# Side-chain requirements of a nanobody interface on a Microbacterium transferase

A surface of aliphatic side chains and exposed backbone offers a binder few polar handles, so recognition must depend largely on shape. Such was the problem posed by this site on a 4'-phosphopantetheinyl transferase domain-containing protein from Microbacterium. Helical, strand and loop residues formed a mostly nonpolar patch that also included an arginine.

Target sequence: MPDDAADDSMTAGAPVVIRRSGAVLAWTAAPFRTSARLIGRTLLAGMLAPGASLGQVCPACGGPHGPLLVRVGDAPGPLVSVSYADGFVAVGVAPEGARAFGIDVEFDDAATRRAVGEAIGARMVSSWTRGEAVAKARRTGLRGALPRTMPRRSADRSGSACHEPASAGRHDHDEWTTPAADAHRALGGFDIRIDSPRRAVLSVALA

Starting nanobody (VHH) sequence: EVQLVESGGGVVQPGGSLRLSCVASRIGYDLKWVAWYRQTPGNQRDWLATIVSEDLKWYADSVKGRFTVSRDNAKNTVYLQMNSLRPEDTALYYCRDEVNDYWGQGTLVTVSS

A model of the two together, with the target as the first chain:
């Protein structure tokens, strides 16, 4: 029987849920012809307390794009973040009291590593995903802004974005902080290496 | 502080059916993201099925087509319907709240003639 028609079953496995640094994170491959946005919202809804609602209102135009915000009644809920890569969805809920939170996921293959090299002069996908996670965290936690439109991030990253993190000890090559020039607005973070169903890097920025 | 409670286990002949139930010990606790696992002696727990919503469910290949996970929102209960049972389905069955990491104590299913 044709095995090329079973892409949902080849990517299928339950969504992965982990907890790290007080955040709850989840990811899954989207089944064939299933909206990644619908999956992301459904996963977030399953991770939030009863009575929480998700909203997405662009602060510039009022349209249904822009940062995801959680409300519990009239009060703000926890910070959340969603990231997509082709057919892949990652979501996160920040720990209570977090001031900034952002995530970014990207596949870790040769084509993506070349694109990162061309875009920002780095060799690792984590250099890209850390910068994106930090940018999201700063927009959702510090002063909301439209999602970034910085495809030429090499110049911006050298001035403000995450580079190689300072060591935190142990086997913490995947833990990092923003550069010292941002000490009063410093963010910490970590990377999660995903091996299944495809190799990917998920970076999490948090303060 | 919250425990999940499985029920519905028992002895059944091969080819038979059984429905397991999962509830939370605390009244008003909302069961949303629930998975079913089973364990045979000396082995790790095997994942079987996950429900996040009635429209978003996953199954292990070993049970796909035979087992169905579902939810009754009025009773705040998650079910595992098991059909066409085989002797290799004999195990201790657990439900788990995947977000909050609460487990039940398990319910025993024995499939034998």
């Amino acid at each position: 029987m044709p095995d090329d028609a079973a892409d949902d079953s080849m990517t299928a496995g339950a969504p992965v849920v982990i907890r790290r640094s007080g955040a709850v994170l989840a990811w899954t491959a989207a089944p064939f012809r299933t909206s990644a946005r619908l999956i992301g919202r459904t996963l977030l809804a399953g991770m939030l307390a009863p009575g929480a609602s998700l909203g997405q209102v662009c602060p510039a135009c009022g349209g249904p794009h822009g940062p995801l915000l959680v409300r519990v009644g009239d009060a703000p809920g926890p910070l959340v973040s969603v990231s997509y890569a082709d057919g892949f969805v990652a979501v996160g809920v920040a720990p209570e009291g977090a001031r900034a939170f952002g995530i970014d996921v990207e596949f870790d293959d040769a084509a993506t590593r070349r694109a990162v090299g061309e875009a920002i002069g780095a060799r690792m996908v984590s250099s890209w995903t850390r910068g994106e996670a930090v940018a999201k965290a700063r927009r959702t936690g510090l002063r909301g802004a439209l999602p970034r439109t910085m495809p030429r991030r090499s110049a911006d990253r050298s001035g403000s974005a995450c580079h190689e993190p300072a060591s935190a000890g142990r086997h913490d090559h995947d833990e990092w902080t923003t550069p010292a020039a941002d000490a009063h607005r410093a963010l910490g973070g970590f990377d999660i290496r995903i091996d299944s169903p495809r190799r990917a890097v998920l970076s999490v920025a948090l303060a | 502080e919250v425990q999940l409670v499985e029920s519905g286990g028992g002895v059944v002949q091969p080819g038979g059916s059984l429905r397991l139930s999962c509830v939370a010990s605390r009244i008003g606790y909302d069961l949303k993201w629930v998975a079913w696992y089973r364990q045979t002696p000396g082995n790790q727990r095997d994942w079987l099925a996950t429900i996040v919503s009635e429209d978003l469910k996953w199954y292990a290949d070993s049970v796909k087509g035979r087992f169905t996970v579902s939810r009754d929102n009025a009773k705040n209960t998650v079910y595992l319907q098991m059909n066409s049972l085989r002797p290799e389905d004999t195990a201790l069955y657990y439900c788990r709240d995947e977000v909050n990491d609460y487990w039940g104590q398990g319910t025993l299913v024995t499939v034998s003639s």

Residues were numbered sequentially along each chain, without an antibody numbering scheme. All structures were computed, and every binding outcome was inferred from them rather than measured.

In the starting model, the nanobody's W33 in CDR1 lay across target P15, V17, L43, G46 and M47. CDR2 covered target T42 and the G13–P15 loop, while CDR3 reached target R19 and M47. Each candidate carried mutations in the nanobody and was compared with the baseline, the best design up to that point.

## 1. S53N/L56P

In CDR2, S53 only grazed target T42, whereas L56 rested against it. The pair was predicted to leave binding essentially unchanged, and the baseline stood. N53 found no steady partner, and P56 touched target M10, I39 and T42. The binder's T50 gained target P15, but its W58 lost target G13 and A14, so gains and losses may have cancelled.

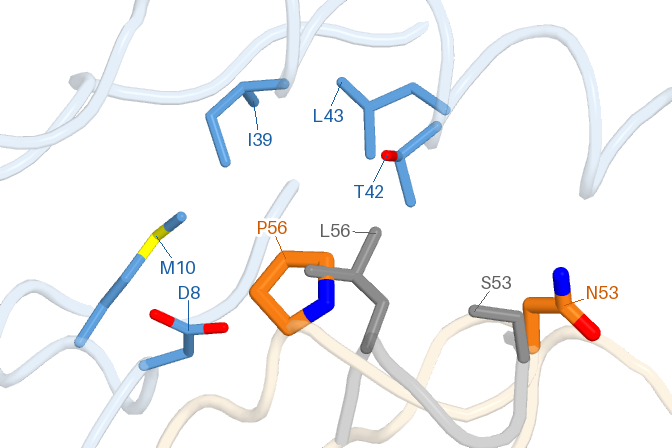
S53N/L56P near target M10, I39 and T42, with old side chains in gray, new ones in orange and target residues in blue. The close-ups each come from a single predicted structure, whose polar contacts are dashed; a bond that most other predictions lack is treated as absent in the text.

## 2. V99P

V99 in CDR3 lay against target M47 and formed a backbone hydrogen bond to target R19. Proline was predicted to boost binding, and this candidate became the baseline. P99 kept both interactions. Elsewhere in the binder, D101 met target R19 and W58 hydrogen-bonded to the backbone of target G13, which framework residue W47 no longer touched. Because its ring restricts backbone rotation, proline may have held CDR3 in a suitable shape.

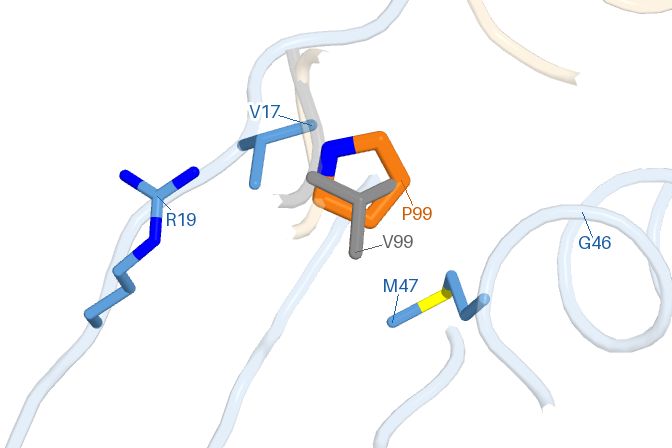
V99P beside target V17, R19 and M47.

## 3. W33F/E98A

W33 covered the nonpolar patch, now including target A26, and the backbone of E98 in CDR3 hydrogen-bonded to target R19. Together, the mutations were predicted to diminish binding and were discarded. F33 retained the patch except for A26, while A98 touched target V17 and lost the hydrogen bond. The binder's D101 and R96 also parted from R19. A loosened hold on that arginine was a plausible cause, although the smaller ring could not be excluded.

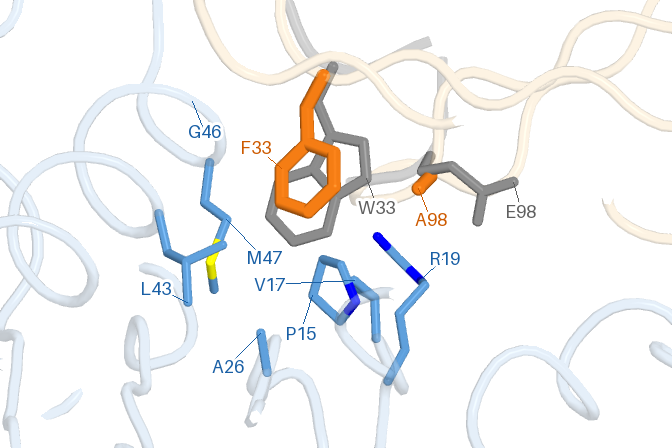
W33F/E98A among target P15, V17, R19, L43 and M47.

## 4. K32I/P99R

K32 in CDR1 leaned on target G46 and hydrogen-bonded to the backbone of target A45, while P99 engaged target R19 and M47. This combination was predicted to diminish binding sharply and was not retained. No reliable binding pose emerged. Isoleucine lacks lysine's hydrogen-bonding amine, and arginine would bring positive charge near R19, so either could have been responsible.

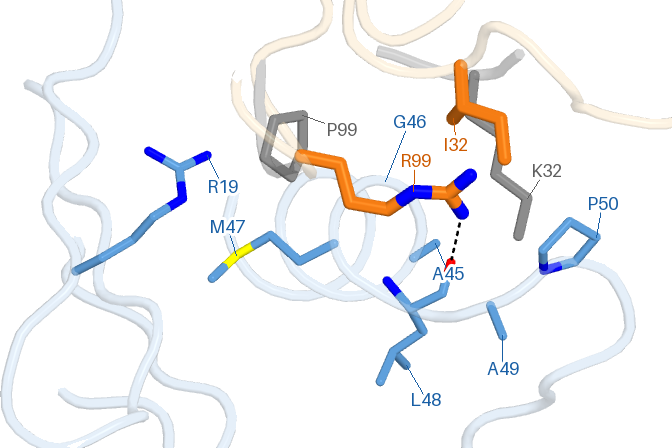
K32I/P99R near target R19, A45, G46 and M47.

## 5. V52Y/P99R

V52 in CDR2 sat against target T42 and L43, and P99 again supplied the contacts with target R19 and M47. A large loss of binding was predicted, leaving the baseline in place. The candidate could not be positioned with confidence. Tyrosine may have been too bulky beside the helix, but the recurrence of P99R also cast suspicion on the arginine.

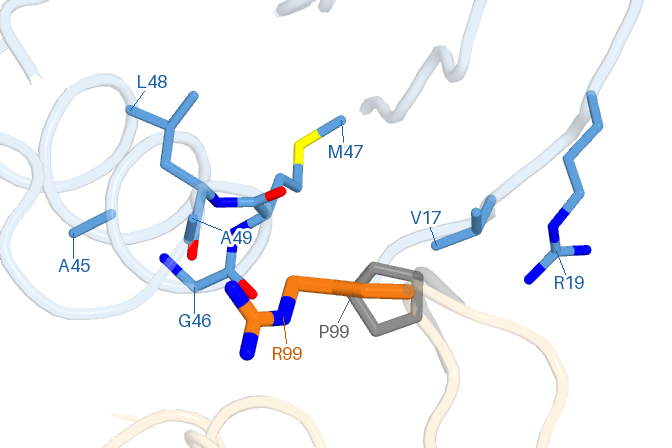
P99R near target R19 and M47, with the variant laid onto the earlier design's pose.

## 6. K32E/N100D

K32 contacted target A45 and G46, whereas N100 in CDR3 merely brushed target R19. The acidic replacements were predicted to diminish binding severely and were dropped. Again, the model gave no dependable arrangement. Glutamate cannot replace lysine as a donor to a backbone carbonyl, which may have mattered, but its effect was not separated from that of N100D.

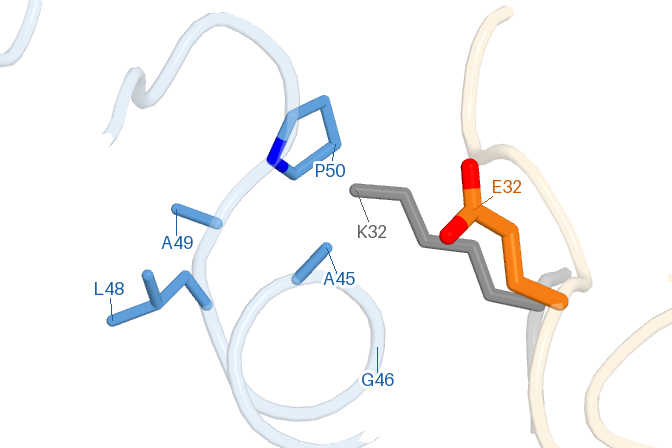
K32E beside target A45, G46 and L48.

## 7. E54D/P99V

E54 in CDR2 had no stable target contact, and P99 met target M47 and R19. Shortening the first and reverting the second was predicted to diminish binding, so neither was kept. D54 remained unengaged and V99 preserved the local contacts, but the pose shifted, separating the binder's R96, E98 and D101 from R19. This agreed with the idea that proline organized the surrounding loop.

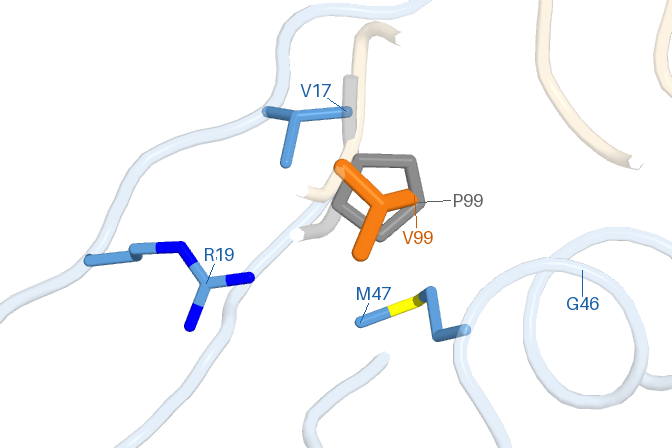
P99V near target V17, R19 and M47.

## 8. Y29S/W33F

Within CDR1, Y29 made no lasting contact, while W33 spanned the nonpolar patch. These mutations were predicted to boost binding, and both joined P99 in the baseline. S29 stayed clear of the target, and F33 retained target P15, V17, L43, G46 and M47 without A26. The pose shifted, and the binder's D101 formed a salt bridge with target R19, which may explain the gain. Neither mutation could be credited alone, but the result made E98A the likelier liability in candidate 3.

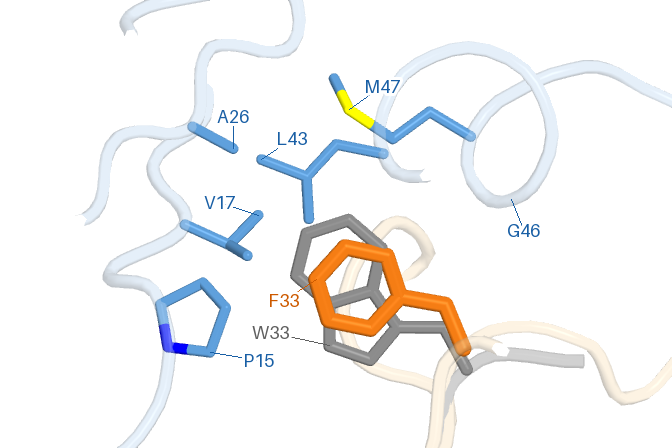
W33F against target P15, V17, L43, G46 and M47.

## 9. P99I

In the new baseline, P99 touched only target M47. Isoleucine was predicted to diminish binding, and proline was retained. I99 kept M47 and added a backbone hydrogen bond to target R19, while the binder's T50 reached target P15. However, D101 of the binder no longer lay snugly against R19. Loop geometry apparently mattered more than added nonpolar bulk.

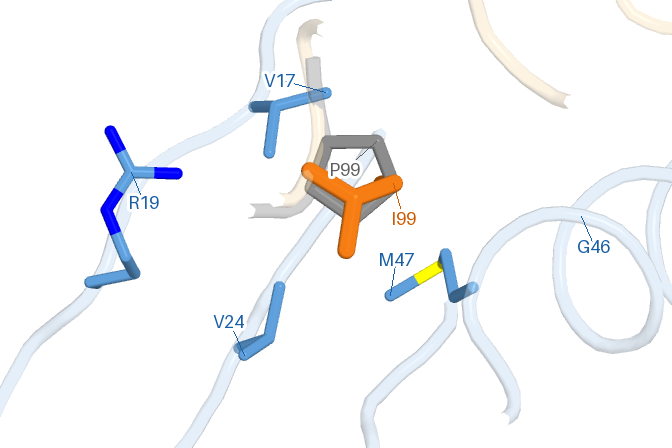
P99I near target R19, V24 and M47.

## 10. P99R

Arginine alone now replaced the proline resting on target M47. It was predicted to diminish binding greatly and was rejected. In a shifted pose, R99 touched target M47 and L48, hydrogen-bonded to the L48 backbone, and used its own backbone to bond to target R19. The binder's T50 gained target P15, and W58 gained a hydrogen bond to target T28. These additions did not explain the loss, which perhaps reflected greater flexibility and repulsion from R19. P99R might therefore have sufficed to impair candidates 4 and 5.

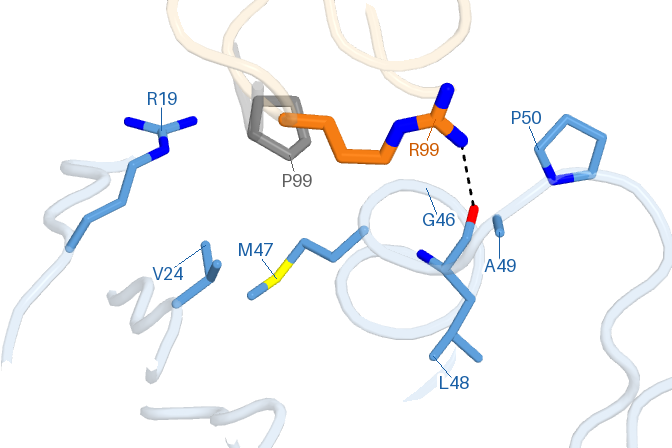
P99R near target R19, M47 and L48.

## 11. D101V

D101 in CDR3 lay against target R19 and formed a salt bridge with it. With valine, predicted binding fell steeply, and the baseline was unchanged. V101 had no steady contact, and the pose shifted. The binder's W58 reached target M10, but E98 lost its hydrogen bond to R19 and R96 moved away. The carboxylate probably anchored CDR3 and offset the like charges of R96 and R19.

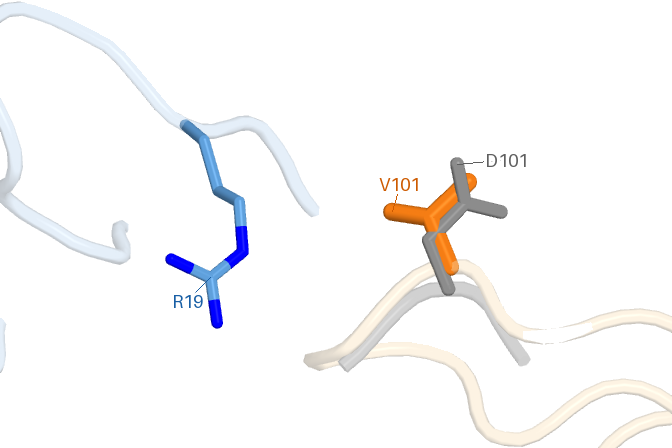
D101V beside target R19.

## 12. G28T/D55L

G28 in CDR1 only skimmed target P50, and D55 in CDR2 had no consistent partner. The double mutation was predicted to boost binding and was carried into the baseline. The binder's T28 remained marginal, whereas L55 settled against target T42. Leucine could plausibly cover the threonine methyl group without the cost of burying a charge, although a contribution from G28T remained possible.

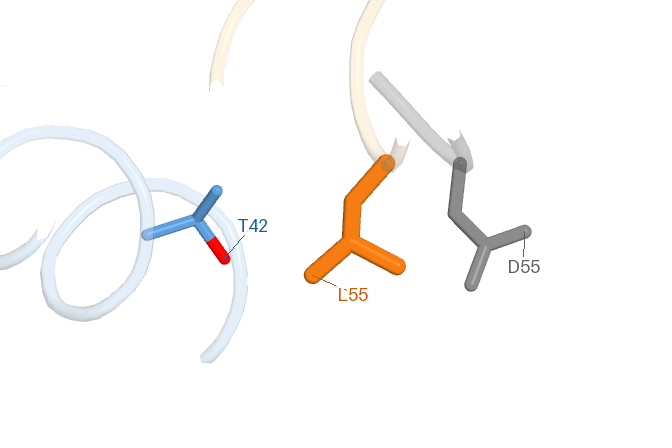
D55L beside target T42.

## 13. P99G

This mutation removed the proline ring that touched target M47. Glycine was predicted to diminish binding and was not adopted. G99 made a backbone hydrogen bond to target R19 but lost M47. The binder's K32 also left target G46, and L55 left target T42. A more flexible CDR3 with less nonpolar surface may have unsettled the wider interface.

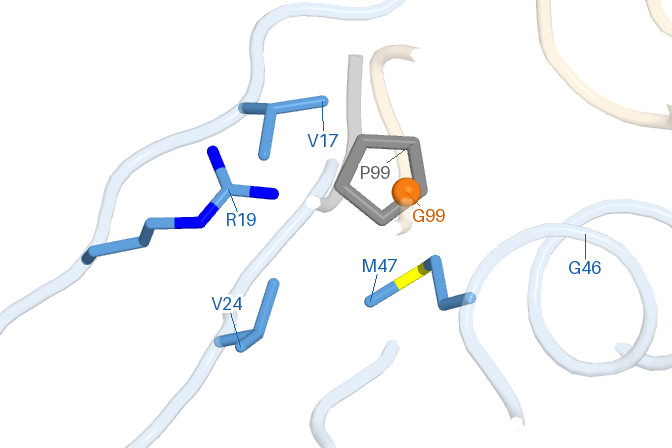
P99G near target R19 and M47.

## 14. D30Y/P99V

D30 in CDR1 rested on target P50, and P99 on target M47. For this pair, the prediction was a marked loss of binding, and the baseline held. Y30 and V99 kept those partners, and V99 added a backbone hydrogen bond to target R19. The binder's K32 bonded to the backbone of target A45 and L48, and T50 gained target P15, but L55 lost target T42. Removing proline probably contributed, although the contacts did not account for so large a decline.

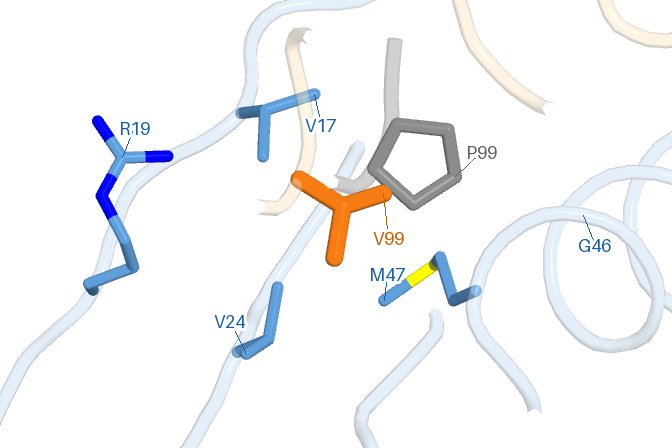
P99V near target R19, V24 and M47.

## 15. D30F/F33V

D30 touched target P50, while F33 covered target P15, V17, L43, G46 and M47. These CDR1 mutations were predicted to diminish binding drastically and were set aside. No credible pose was obtained. Valine was probably too small to span the patch, though an aromatic residue at position 30 may also have been unfavorable.

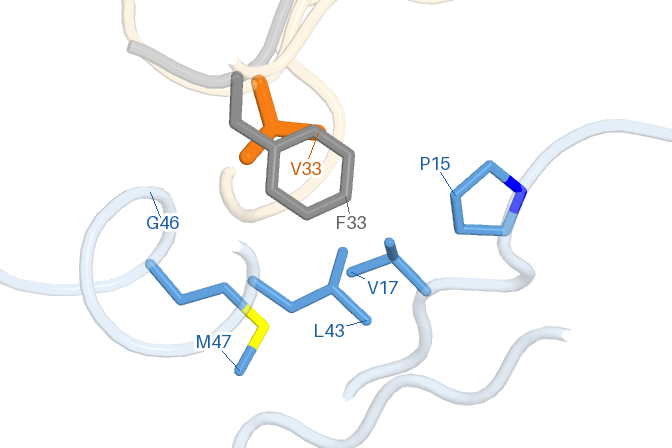
F33V among target P15, V17, L43, G46 and M47.

## Requirements of the site

The best design was candidate 12, which carried G28T/Y29S/W33F/D55L/V99P. It was predicted to bind far better than the starting nanobody, and its interface was modelled with confidence.

Final sequence: EVQLVESGGGVVQPGGSLRLSCVASRITSDLKFVAWYRQTPGNQRDWLATIVSELLKWYADSVKGRFTVSRDNAKNTVYLQMNSLRPEDTALYYCRDEPNDYWGQGTLVTVSS

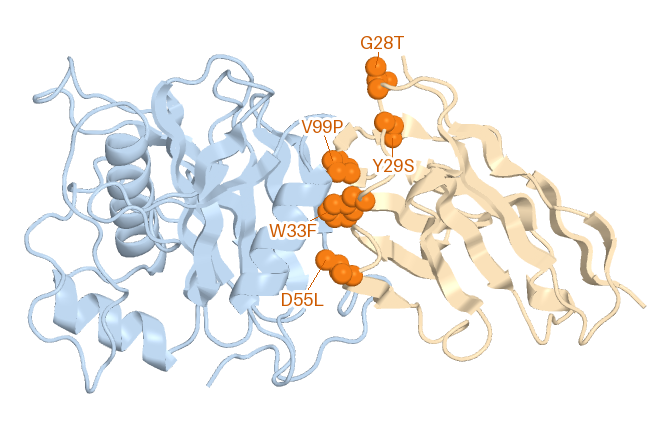
The final complex, with the target in pale blue, the binder in pale orange and side chains differing from the start as orange spheres.

The predictions favored an aromatic ring at binder position 33, over the patch from target P15 to M47. Aliphatic residues at binder positions 52, 55 and 56 covered the helix around target T42, and W47 and W58 met the target's M10–P15 loop. The best-supported preferences lay in CDR3: proline at 99 against target M47, and aspartate at 101 paired with target R19, beside the backbone hydrogen bond from E98.

The predictions argued against replacing P99, especially with arginine, and against removing the charge of D101. They also cautioned against changing K32 or E98, enlarging V52, placing an aromatic residue at 30 or shrinking 33 to valine, although these mutations were tested only in pairs. Overall, the models favored close nonpolar coverage and a constrained, acid-bearing CDR3 over the simple addition of contacts.